# Side-chain swaps in a nanobody against an actinomycete transcriptional regulator

The target, a transcriptional regulator from Actinomycetes, or possibly one domain of it: MPRETIETVARSRAITAAAVLQQLVDLRAYPHRHLAVAAYAPGGDSISQALAAADYLSHTGWELINVTEVGSSRTLHAIMRRR

The starting nanobody: EVQLVESGGGLVQAGGSLRLSCAASGFTVSSYIMYWYRQAPGKEREWVAAILRNGGTVYADSVKGRFTISRDNSKNTVYLQMNSLKPEDTAVYYCNVLDVTNIRNLKSYWGQGTQVTVSS

This is the structural model for those sequences.
Amino acid sequence: MPRETIETVARSRAITAAAVLQQLVDLRAYPHRHLAVAAYAPGGDSISQALAAADYLSHTGWELINVTEVGSSRTLHAIMRRR
Amino acid sequence: EVQLVESGGGLVQAGGSLRLSCAASGFTVSSYIMYWYRQAPGKEREWVAAILRNGGTVYADSVKGRFTISRDNSKNTVYLQMNSLKPEDTAVYYCNVLDVTNIRNLKSYWGQGTQVTVSS
């Protein structure tokens, strides 16, 4: 269970929806214009977490530009762009 | 009391169209992200579409270009227009809202569902 940090998020350009919703990473230091919010959940709940995270971020200068499925798994990415 | 009531399901031939409605009460649909999900027999429930508070829409890859989510705020109702229907779209369709007031304890509300059956 690796701990997400601003350094790992900046390197991967991705953050979990859980880390966004639990406010575990201060994204003010994130240096890129685009950020993927990743969610995985069996049973179809993963989009709810990803879109809840995207909605939370939309109040802090981000906008949702796309949602995409990654691979054959139920991993979903909400692609965010800094305004 | 939050309630969601789906309607508009039925039997339709492949290639046909159907419009589902989700009438909401107890909250304002434009104040929340509204979702459509579906569940086919023997399968896990899967996400279909969402409409964001700002009116933006997002879709699962399997329905992009065929389905359109929309809402009518004066009727407090969300719609799913389903075109070019395939037998694989056969499922019970559910309307859903996620209450994000407490981001550490998200609460979902579901309708009872409406059956869509696409015959070949």
């Amino acid at each position: 269970m690796p701990r997400e940090t601003i350094e790992t998020v900046a390197r991967s350009r991705a953050i979990t929806a859980a880390a966004v919703l639990q406010q575990l990473v201060d994204l003010r230091a994130y240096p890129h214009r685009h950020l993927a919010v990743a969610a995985y959940a069996p049973g179809g709940d993963s989009i709810s977490q990803a879109l809840a995270a995207a909605d939370y971020l939309s109040h802090t200068g981000w906008e949702l530009i796309n949602v995409t499925e990654v691979g054959s798994s139920r991993t979903l990415h909400a692609i965010m762009r800094r305004r | 009391e939050v309630q969601l009531v789906e309607s508009g399901g039925g039997l339709v031939q492949a290639g046909g169209s159907l419009r589902l409605s989700c009438a909401a009460s107890g909250f304002t649909v434009s104040s929340y992200i509204m979702y459509w999900y579906r569940q086919a027999p023997g399968k896990e429930r899967e996400w279909v579409a969402a409409i964001l508070r700002n009116g933006g829409t997002v879709y699962a890859d399997s329905v992009k270009g065929r389905f359109t989510i929309s809402r009518d705020n004066s009727k407090n109702t969300v719609y799913l227009q389903m075109n070019s229907l395939k037998p694989e779209d056969t499922a019970v369709y559910y309307c859903n809202v996620l209450d994000v007031t407490n981001i550490r304890n998200l609460k979902s509300y579901w309708g009872q569902g409406t059956q869509v059956t696409v015959s070949s």

The site centres on a target helix bearing Ile47, Ser48, Leu51, Asp55, Tyr56 and His59, flanked by Leu21 on another helix and by strand residues Leu64, Val67 and Glu69. The nanobody initially covers the nonpolar part with Ile33, Tyr35, Tyr37, Trp47 and Val58, while its Glu44, Arg45 and Arg53 form salt bridges with target Arg74, Asp45 and Asp55, respectively.

All structures and outcomes here are computed, and nothing has been measured. Every swap is in the nanobody, numbered sequentially rather than by an antibody scheme. Each design is built on and compared with the reference, the best design up to that point.

## Asn54Ser + Ile103Pro

Asn54Ser + Ile103Pro is predicted to be damaging. In the reference, CDR2 residue Asn54 has no lasting contact, while Ile103 in CDR3 rests against target Leu21 and Tyr56. The new design cannot be placed reliably, so what becomes of that hydrophobic contact is unknown.

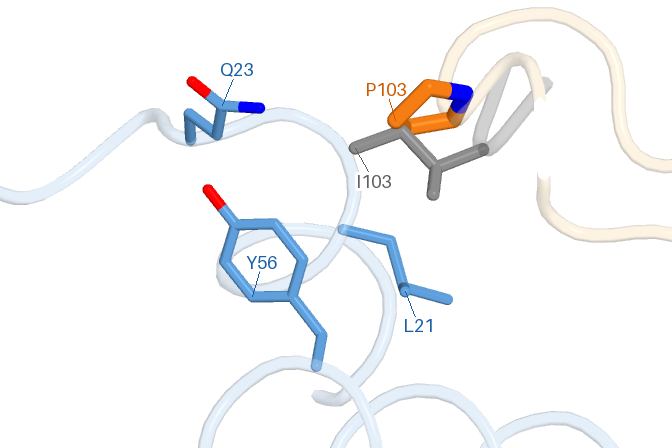
Ile103Pro near target Leu21, Gln23 and Tyr56, with the old side chain gray, the new one orange and target residues blue. These views use one predicted model apiece and draw its polar contacts as dashes; the description keeps to bonds found in a majority of the models.

## Ala50Leu + Val58Asn + Arg104Leu

With these swaps the modelled interface deteriorates, and no dependable pose emerges. Ala50 and Arg104 only graze target Leu51 and Gln22, respectively, but Val58 lies against target Leu51 and Val67. A polar amide may suit that greasy surface poorly, although either leucine could also contribute.

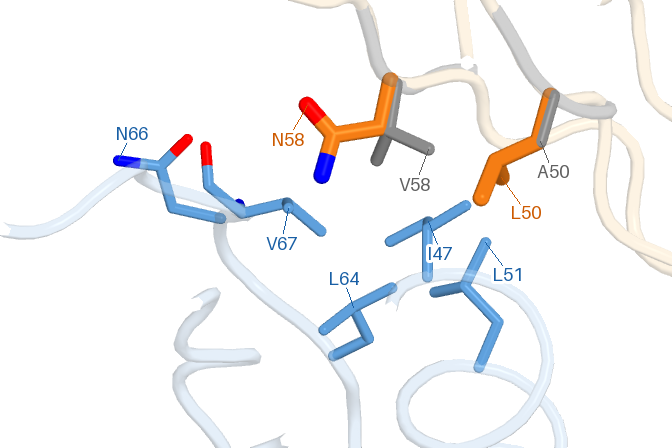
Val58Asn and Ala50Leu laid onto the earlier pose, near target Ile47, Leu51, Leu64 and Val67.

## Arg53Pro + Ile103Val

This design is predicted to bind more weakly, and its placement is uncertain. Arg53 in CDR2 pairs with target Asp55 and hydrogen-bonds to target His59; a proline side chain can do neither. Valine also shortens the side chain facing target Leu21 and Tyr56, and the design cannot separate these effects.

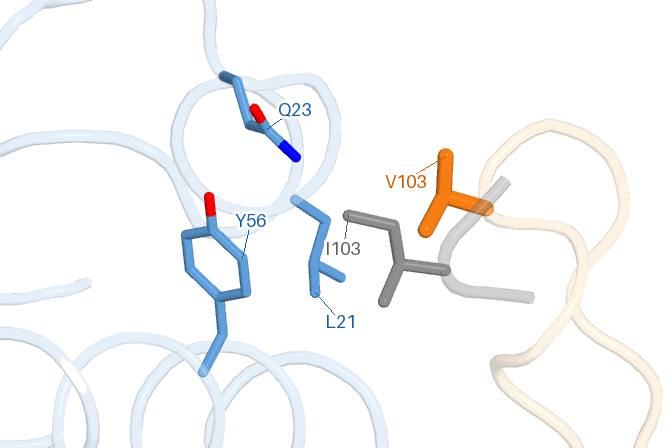
Ile103Val near target Leu21, Gln23 and Tyr56.

## Leu52Ile + Leu98Arg + Val100Ile

The combination is predicted to diminish binding and yields no convincing complex. Leu52 brushes target Leu51 and Leu64, and Val100 brushes target Ala52 and Asp55; both swaps are conservative. Leu98Arg puts a long, charged side chain where leucine lay against target Ser48, making it a plausible but unproven cause.

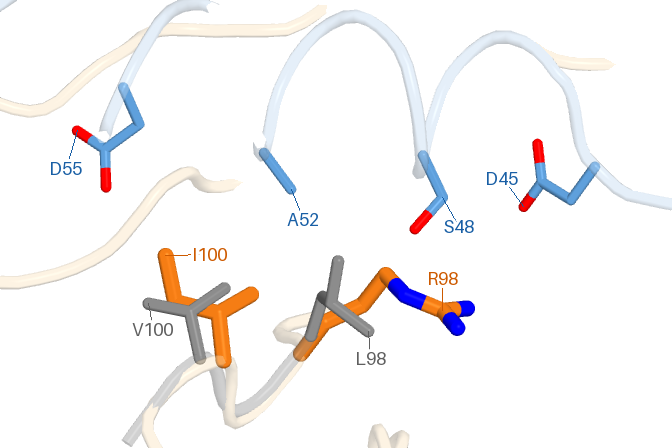
Leu98Arg and Val100Ile near target Asp45, Ser48, Ala52 and Asp55.

## Arg53Pro

Arg53Pro alone is predicted to be damaging, again without a trustworthy pose. This swap is therefore enough to cause a setback without Ile103Val. Losing the bonds to target Asp55 and His59 is the likely reason, though proline may also distort CDR2.

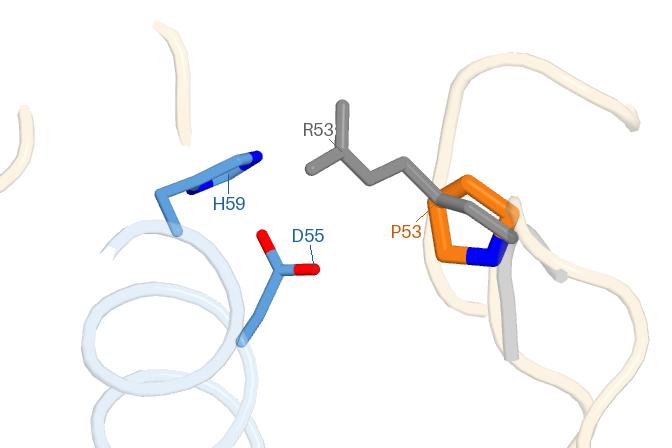
Arg53Pro near target Asp55 and His59.

## Gly56Asn + Ile103Pro

With this pair the modelled interface improves. Neither glycine nor asparagine at CDR2 position 56 holds a steady contact. Pro103 stays on target Leu21 but gives up target Tyr56, and nanobody Tyr37 leaves target Ile47. The contacts do not explain the gain, but proline at 103 is evidently acceptable in this setting. Both swaps enter the reference.

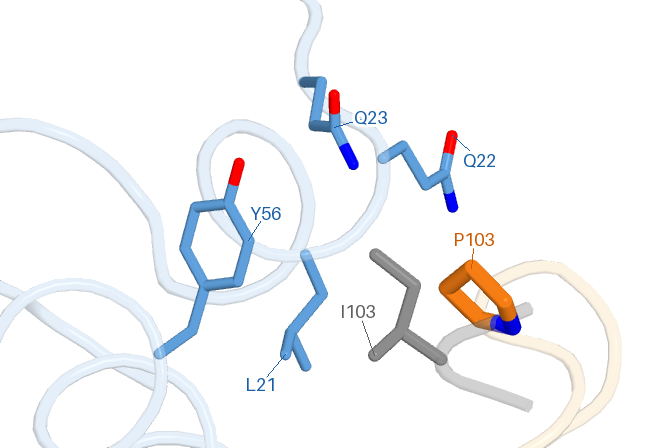
Ile103Pro near target Leu21, Gln22, Gln23 and Tyr56.

## Tyr32Lys + Asn54Ser

This design is predicted to bind much more tightly. Position 32 in CDR1 has no persistent contact before or after, and Ser54 merely grazes target Asp55. Elsewhere, the backbone of nanobody Asp61 gains a hydrogen bond to target Glu69 and Pro103 meets target Gln22, while Ile33 leaves target Leu51.

The benefit may be indirect, through loop shape or charge. Both swaps are kept, so the reference now contains Asn54Ser and Ile103Pro, the pair that fared poorly on the starting sequence.

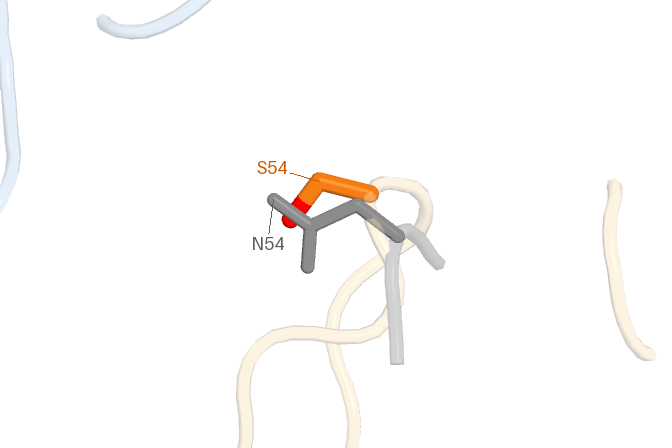
Asn54Ser, with no target residue close enough to be drawn.

## Tyr35Gln + Tyr59Phe + Leu106Met

These swaps are predicted to be tolerated, with no clear gain. Gln35 in CDR1 keeps tyrosine's contact with target Leu51 but loses its packing and hydrogen bond at target Ser48. Phe59 skims target Val67 as tyrosine did, and position 106 in CDR3 trades target Gln49 for Ala52.

The pose shifts: nanobody Ile33 and Ala50 settle on target Leu51, while Tyr37 exchanges its hydrogen bond to target Ser48 for packing on Ile47. Gains and losses appear to cancel, and the reference stands.

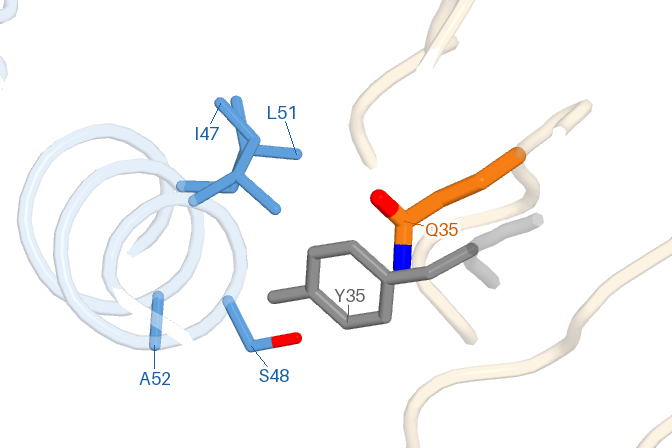
Tyr35Gln near target Ile47, Ser48, Leu51 and Ala52.

## Leu52Gly + Asn96Tyr + Arg104Leu

The modelled interface deteriorates sharply, leaving no credible pose. In the reference, Leu52 lies against target Asp55, Asn96 hydrogen-bonds to target Ser48, and Arg104 contacts target Gln22. Glycine removes a packing side chain, tyrosine may crowd the helix, and leucine lacks arginine's polar tip. Their separate costs are unknown.

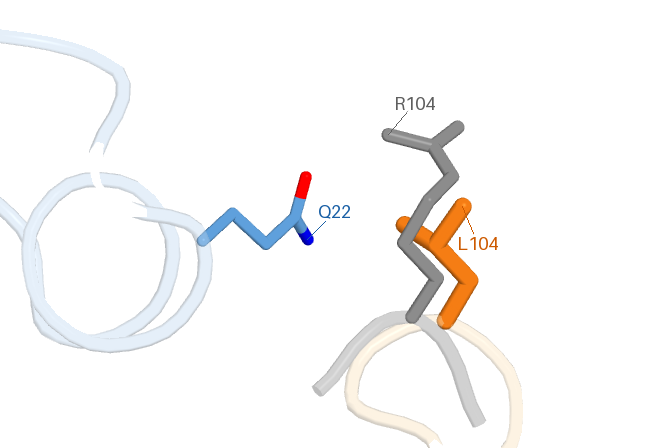
Arg104Leu laid onto the earlier pose, near target Gln22.

## Ser108Thr

Ser108Thr is predicted to diminish binding. Serine at this CDR3 position hydrogen-bonds to target Asp45, whereas threonine only just reaches it. The added methyl group may hinder the hydroxyl's approach. New contacts from nanobody Trp47 to target Val67 and from the Pro103 backbone to target Gln22 do not make up the difference.

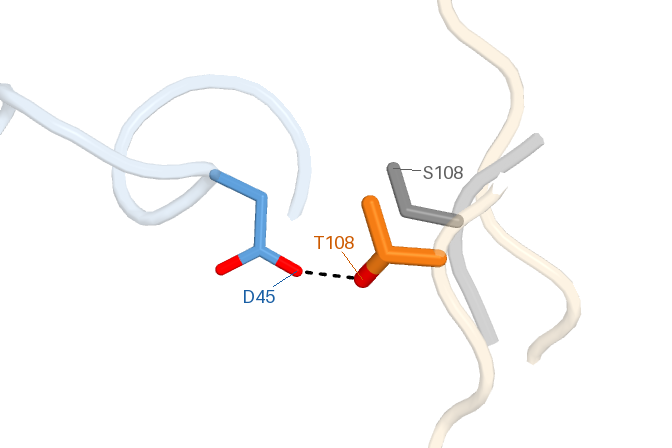
Ser108Thr near target Asp45.

## Arg53Asn + Arg104Trp

This pair is predicted to be severely damaging. Asn53 keeps a hydrogen bond to target Asp55 but loses the salt bridge and the bond to target His59. Trp104 retains target Gln22 and adds Leu24. Around target Leu51, nanobody Trp47 and Val58 lose contact as Ile33 regains it. Tryptophan may share the blame, but together with Arg53Pro this suggests that position 53 needs arginine's charge and reach.

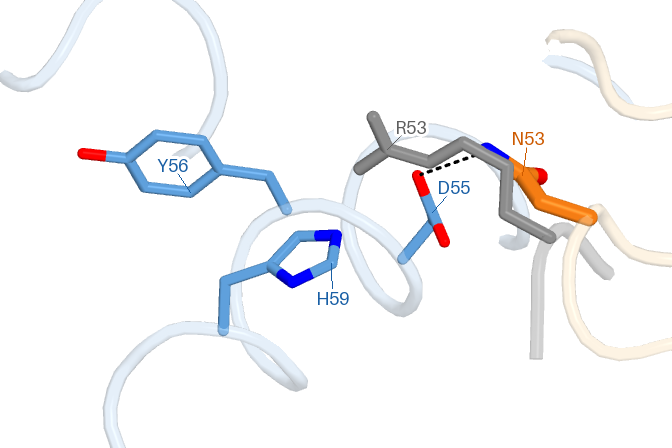
Arg53Asn near target Asp55, Tyr56 and His59.

## Leu52His + Val100Leu

The design is predicted to bind far more weakly, and its position on the target is unresolved. Histidine replaces the leucine lying against target Asp55 with a polar ring, while Val100Leu enlarges a residue that only skirts target Leu21 and Ala52. As with Leu52Gly, losing an aliphatic side chain at 52 may matter, but neither swap is isolated.

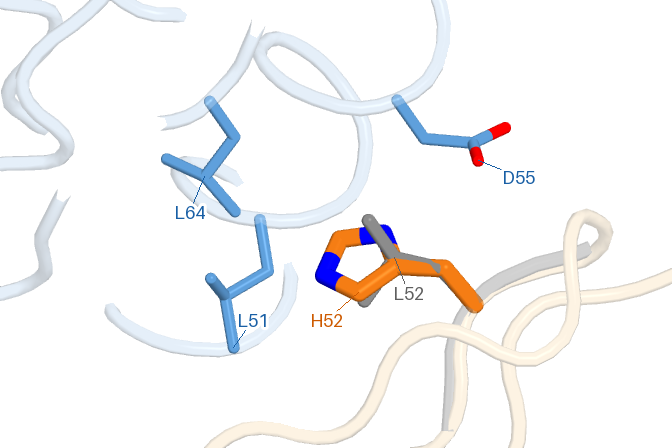
Leu52His laid onto the earlier pose, near target Leu51, Asp55 and Leu64.

## Lys32Tyr + Val58Lys + Thr101Ser

These swaps are predicted to diminish binding greatly, with no reliable complex to inspect. Neither Lys32 nor Thr101 has a stable contact, whereas Val58 covers target Leu51 and Val67. Lysine, like asparagine earlier, is a poor chemical match for that patch. Restoring Tyr32 also undoes part of an advantageous pair, which clouds the explanation.

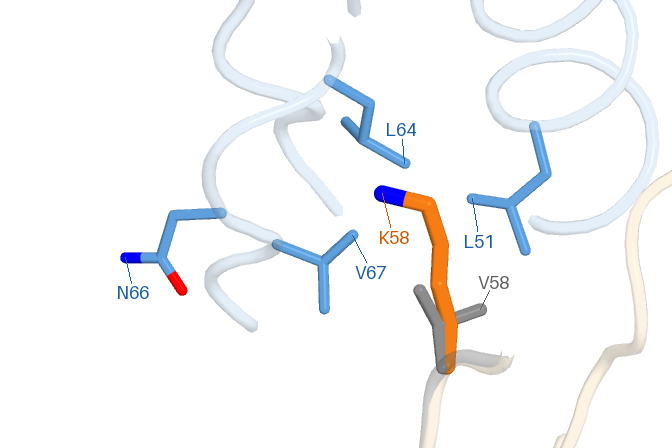
Val58Lys laid onto the earlier pose, near target Leu51, Leu64 and Val67.

## Tyr35Ser

Tyr35Ser is predicted to be advantageous. Serine gives up tyrosine's packing and hydrogen bond at target Ser48 and scarcely reaches target Leu51. The nanobody shifts, bringing its Ile33, Tyr37 and Trp47 onto target Leu51, Ile47 and Val67, respectively, at the cost of their contacts with target Ala52, Ser48 and Leu76.

Removing the ring probably lets neighbouring residues seat better. The design containing the intermediate-sized Gln35 made a similar shift without a net gain. Ser35 joins the reference.

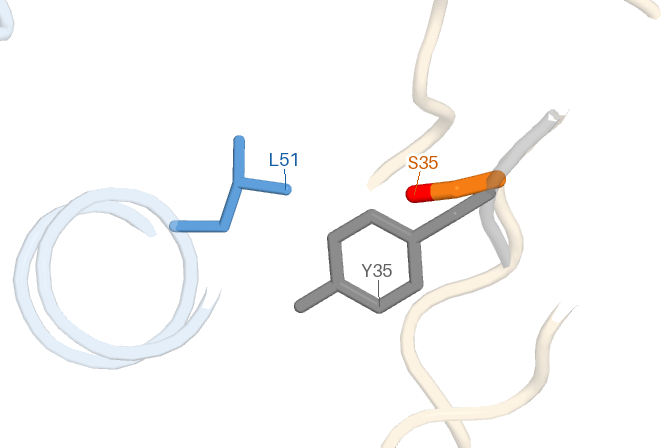
Tyr35Ser near target Leu51, with the old binder laid onto the new pose.

## Pro103Val + Arg104Ser

Predicted binding is essentially unchanged by this pair. Valine rests on target Leu21 as proline did, and serine drops what had become a marginal contact between Arg104 and target Gln22. Neither original side chain seems essential here, but the reference retains both.

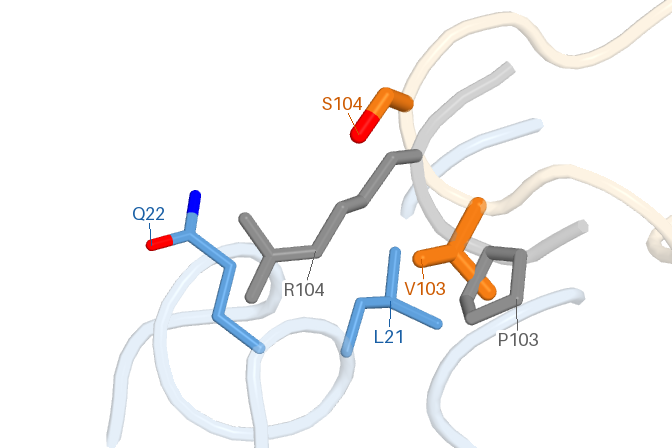
Pro103Val and Arg104Ser near target Leu21 and Gln22.

## Ala50Pro + Leu52Ile + Asn56Leu

These CDR2 swaps are predicted to boost binding. Pro50 adds target Ile47 to alanine's contact with Leu51. Ile52 keeps target Leu64 and trades Ala54 and Asp55 for Leu51. Leu56 stays against target Leu64, giving up the backbone hydrogen bond that Asn56 had by now acquired.

The pose shifts again: nanobody Tyr37 and Glu44 engage the target loop from Pro42 to Gly44, while Trp47 leaves target Leu51 and Val67. Better nonpolar matching is a plausible explanation, though no single swap can be credited. All are carried forward.

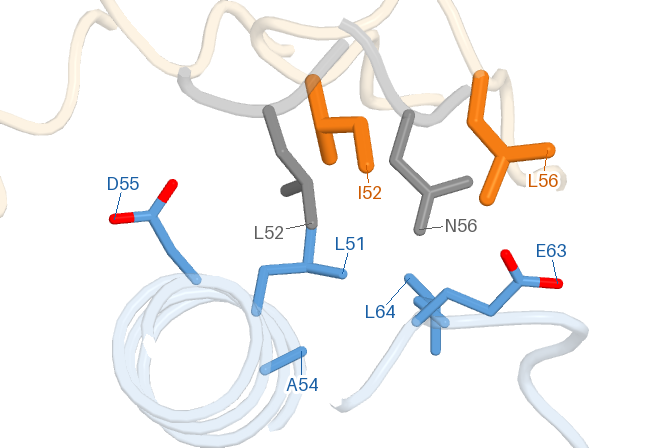
Leu52Ile and Asn56Leu near target Leu51, Ala54, Asp55 and Leu64.

## The final design

The best design overall carries Tyr32Lys + Tyr35Ser + Ala50Pro + Leu52Ile + Asn54Ser + Gly56Leu + Ile103Pro. It is predicted to bind much more tightly than the starting nanobody, with a confidently modelled interface.

Its sequence: EVQLVESGGGLVQAGGSLRLSCAASGFTVSSKIMSWYRQAPGKEREWVAPIIRSGLTVYADSVKGRFTISRDNSKNTVYLQMNSLKPEDTAVYYCNVLDVTNPRNLKSYWGQGTQVTVSS

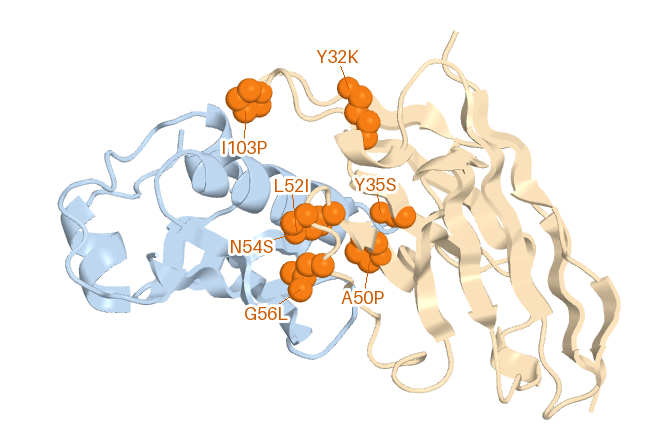
The final complex, with the target pale blue, the nanobody pale orange and side chains that differ from the start as orange spheres.

## What this target asks of a binder

The predictions favor nonpolar cover for target Ile47, Leu51, Leu64 and Val67, supplied by nanobody Ile33, Pro50, Ile52, Leu56 and Val58 and the framework aromatics Tyr37 and Trp47. Small serine is preferred to tyrosine at 35. In CDR3, Leu98, Val100 and Leu106 line the central helix, and either proline or valine at 103 serves against target Leu21.

At the margins, they favor keeping nanobody Arg53 opposite target Asp55 and serine at 108; the Glu44 salt bridge to target Arg74 is also present in the final model. Lys32 and Ser54 are worth retaining together.

The clearest swaps to avoid are Arg53Pro and Ser108Thr. Asparagine at 53, polar residues at 58, glycine or histidine at 52, tyrosine at 96 and arginine at 98 are also suspect, though seen only in combinations. Such verdicts are provisional, since Asn54Ser, Ile103Pro and Leu52Ile each appear in a design predicted to bind more weakly and also in the final one.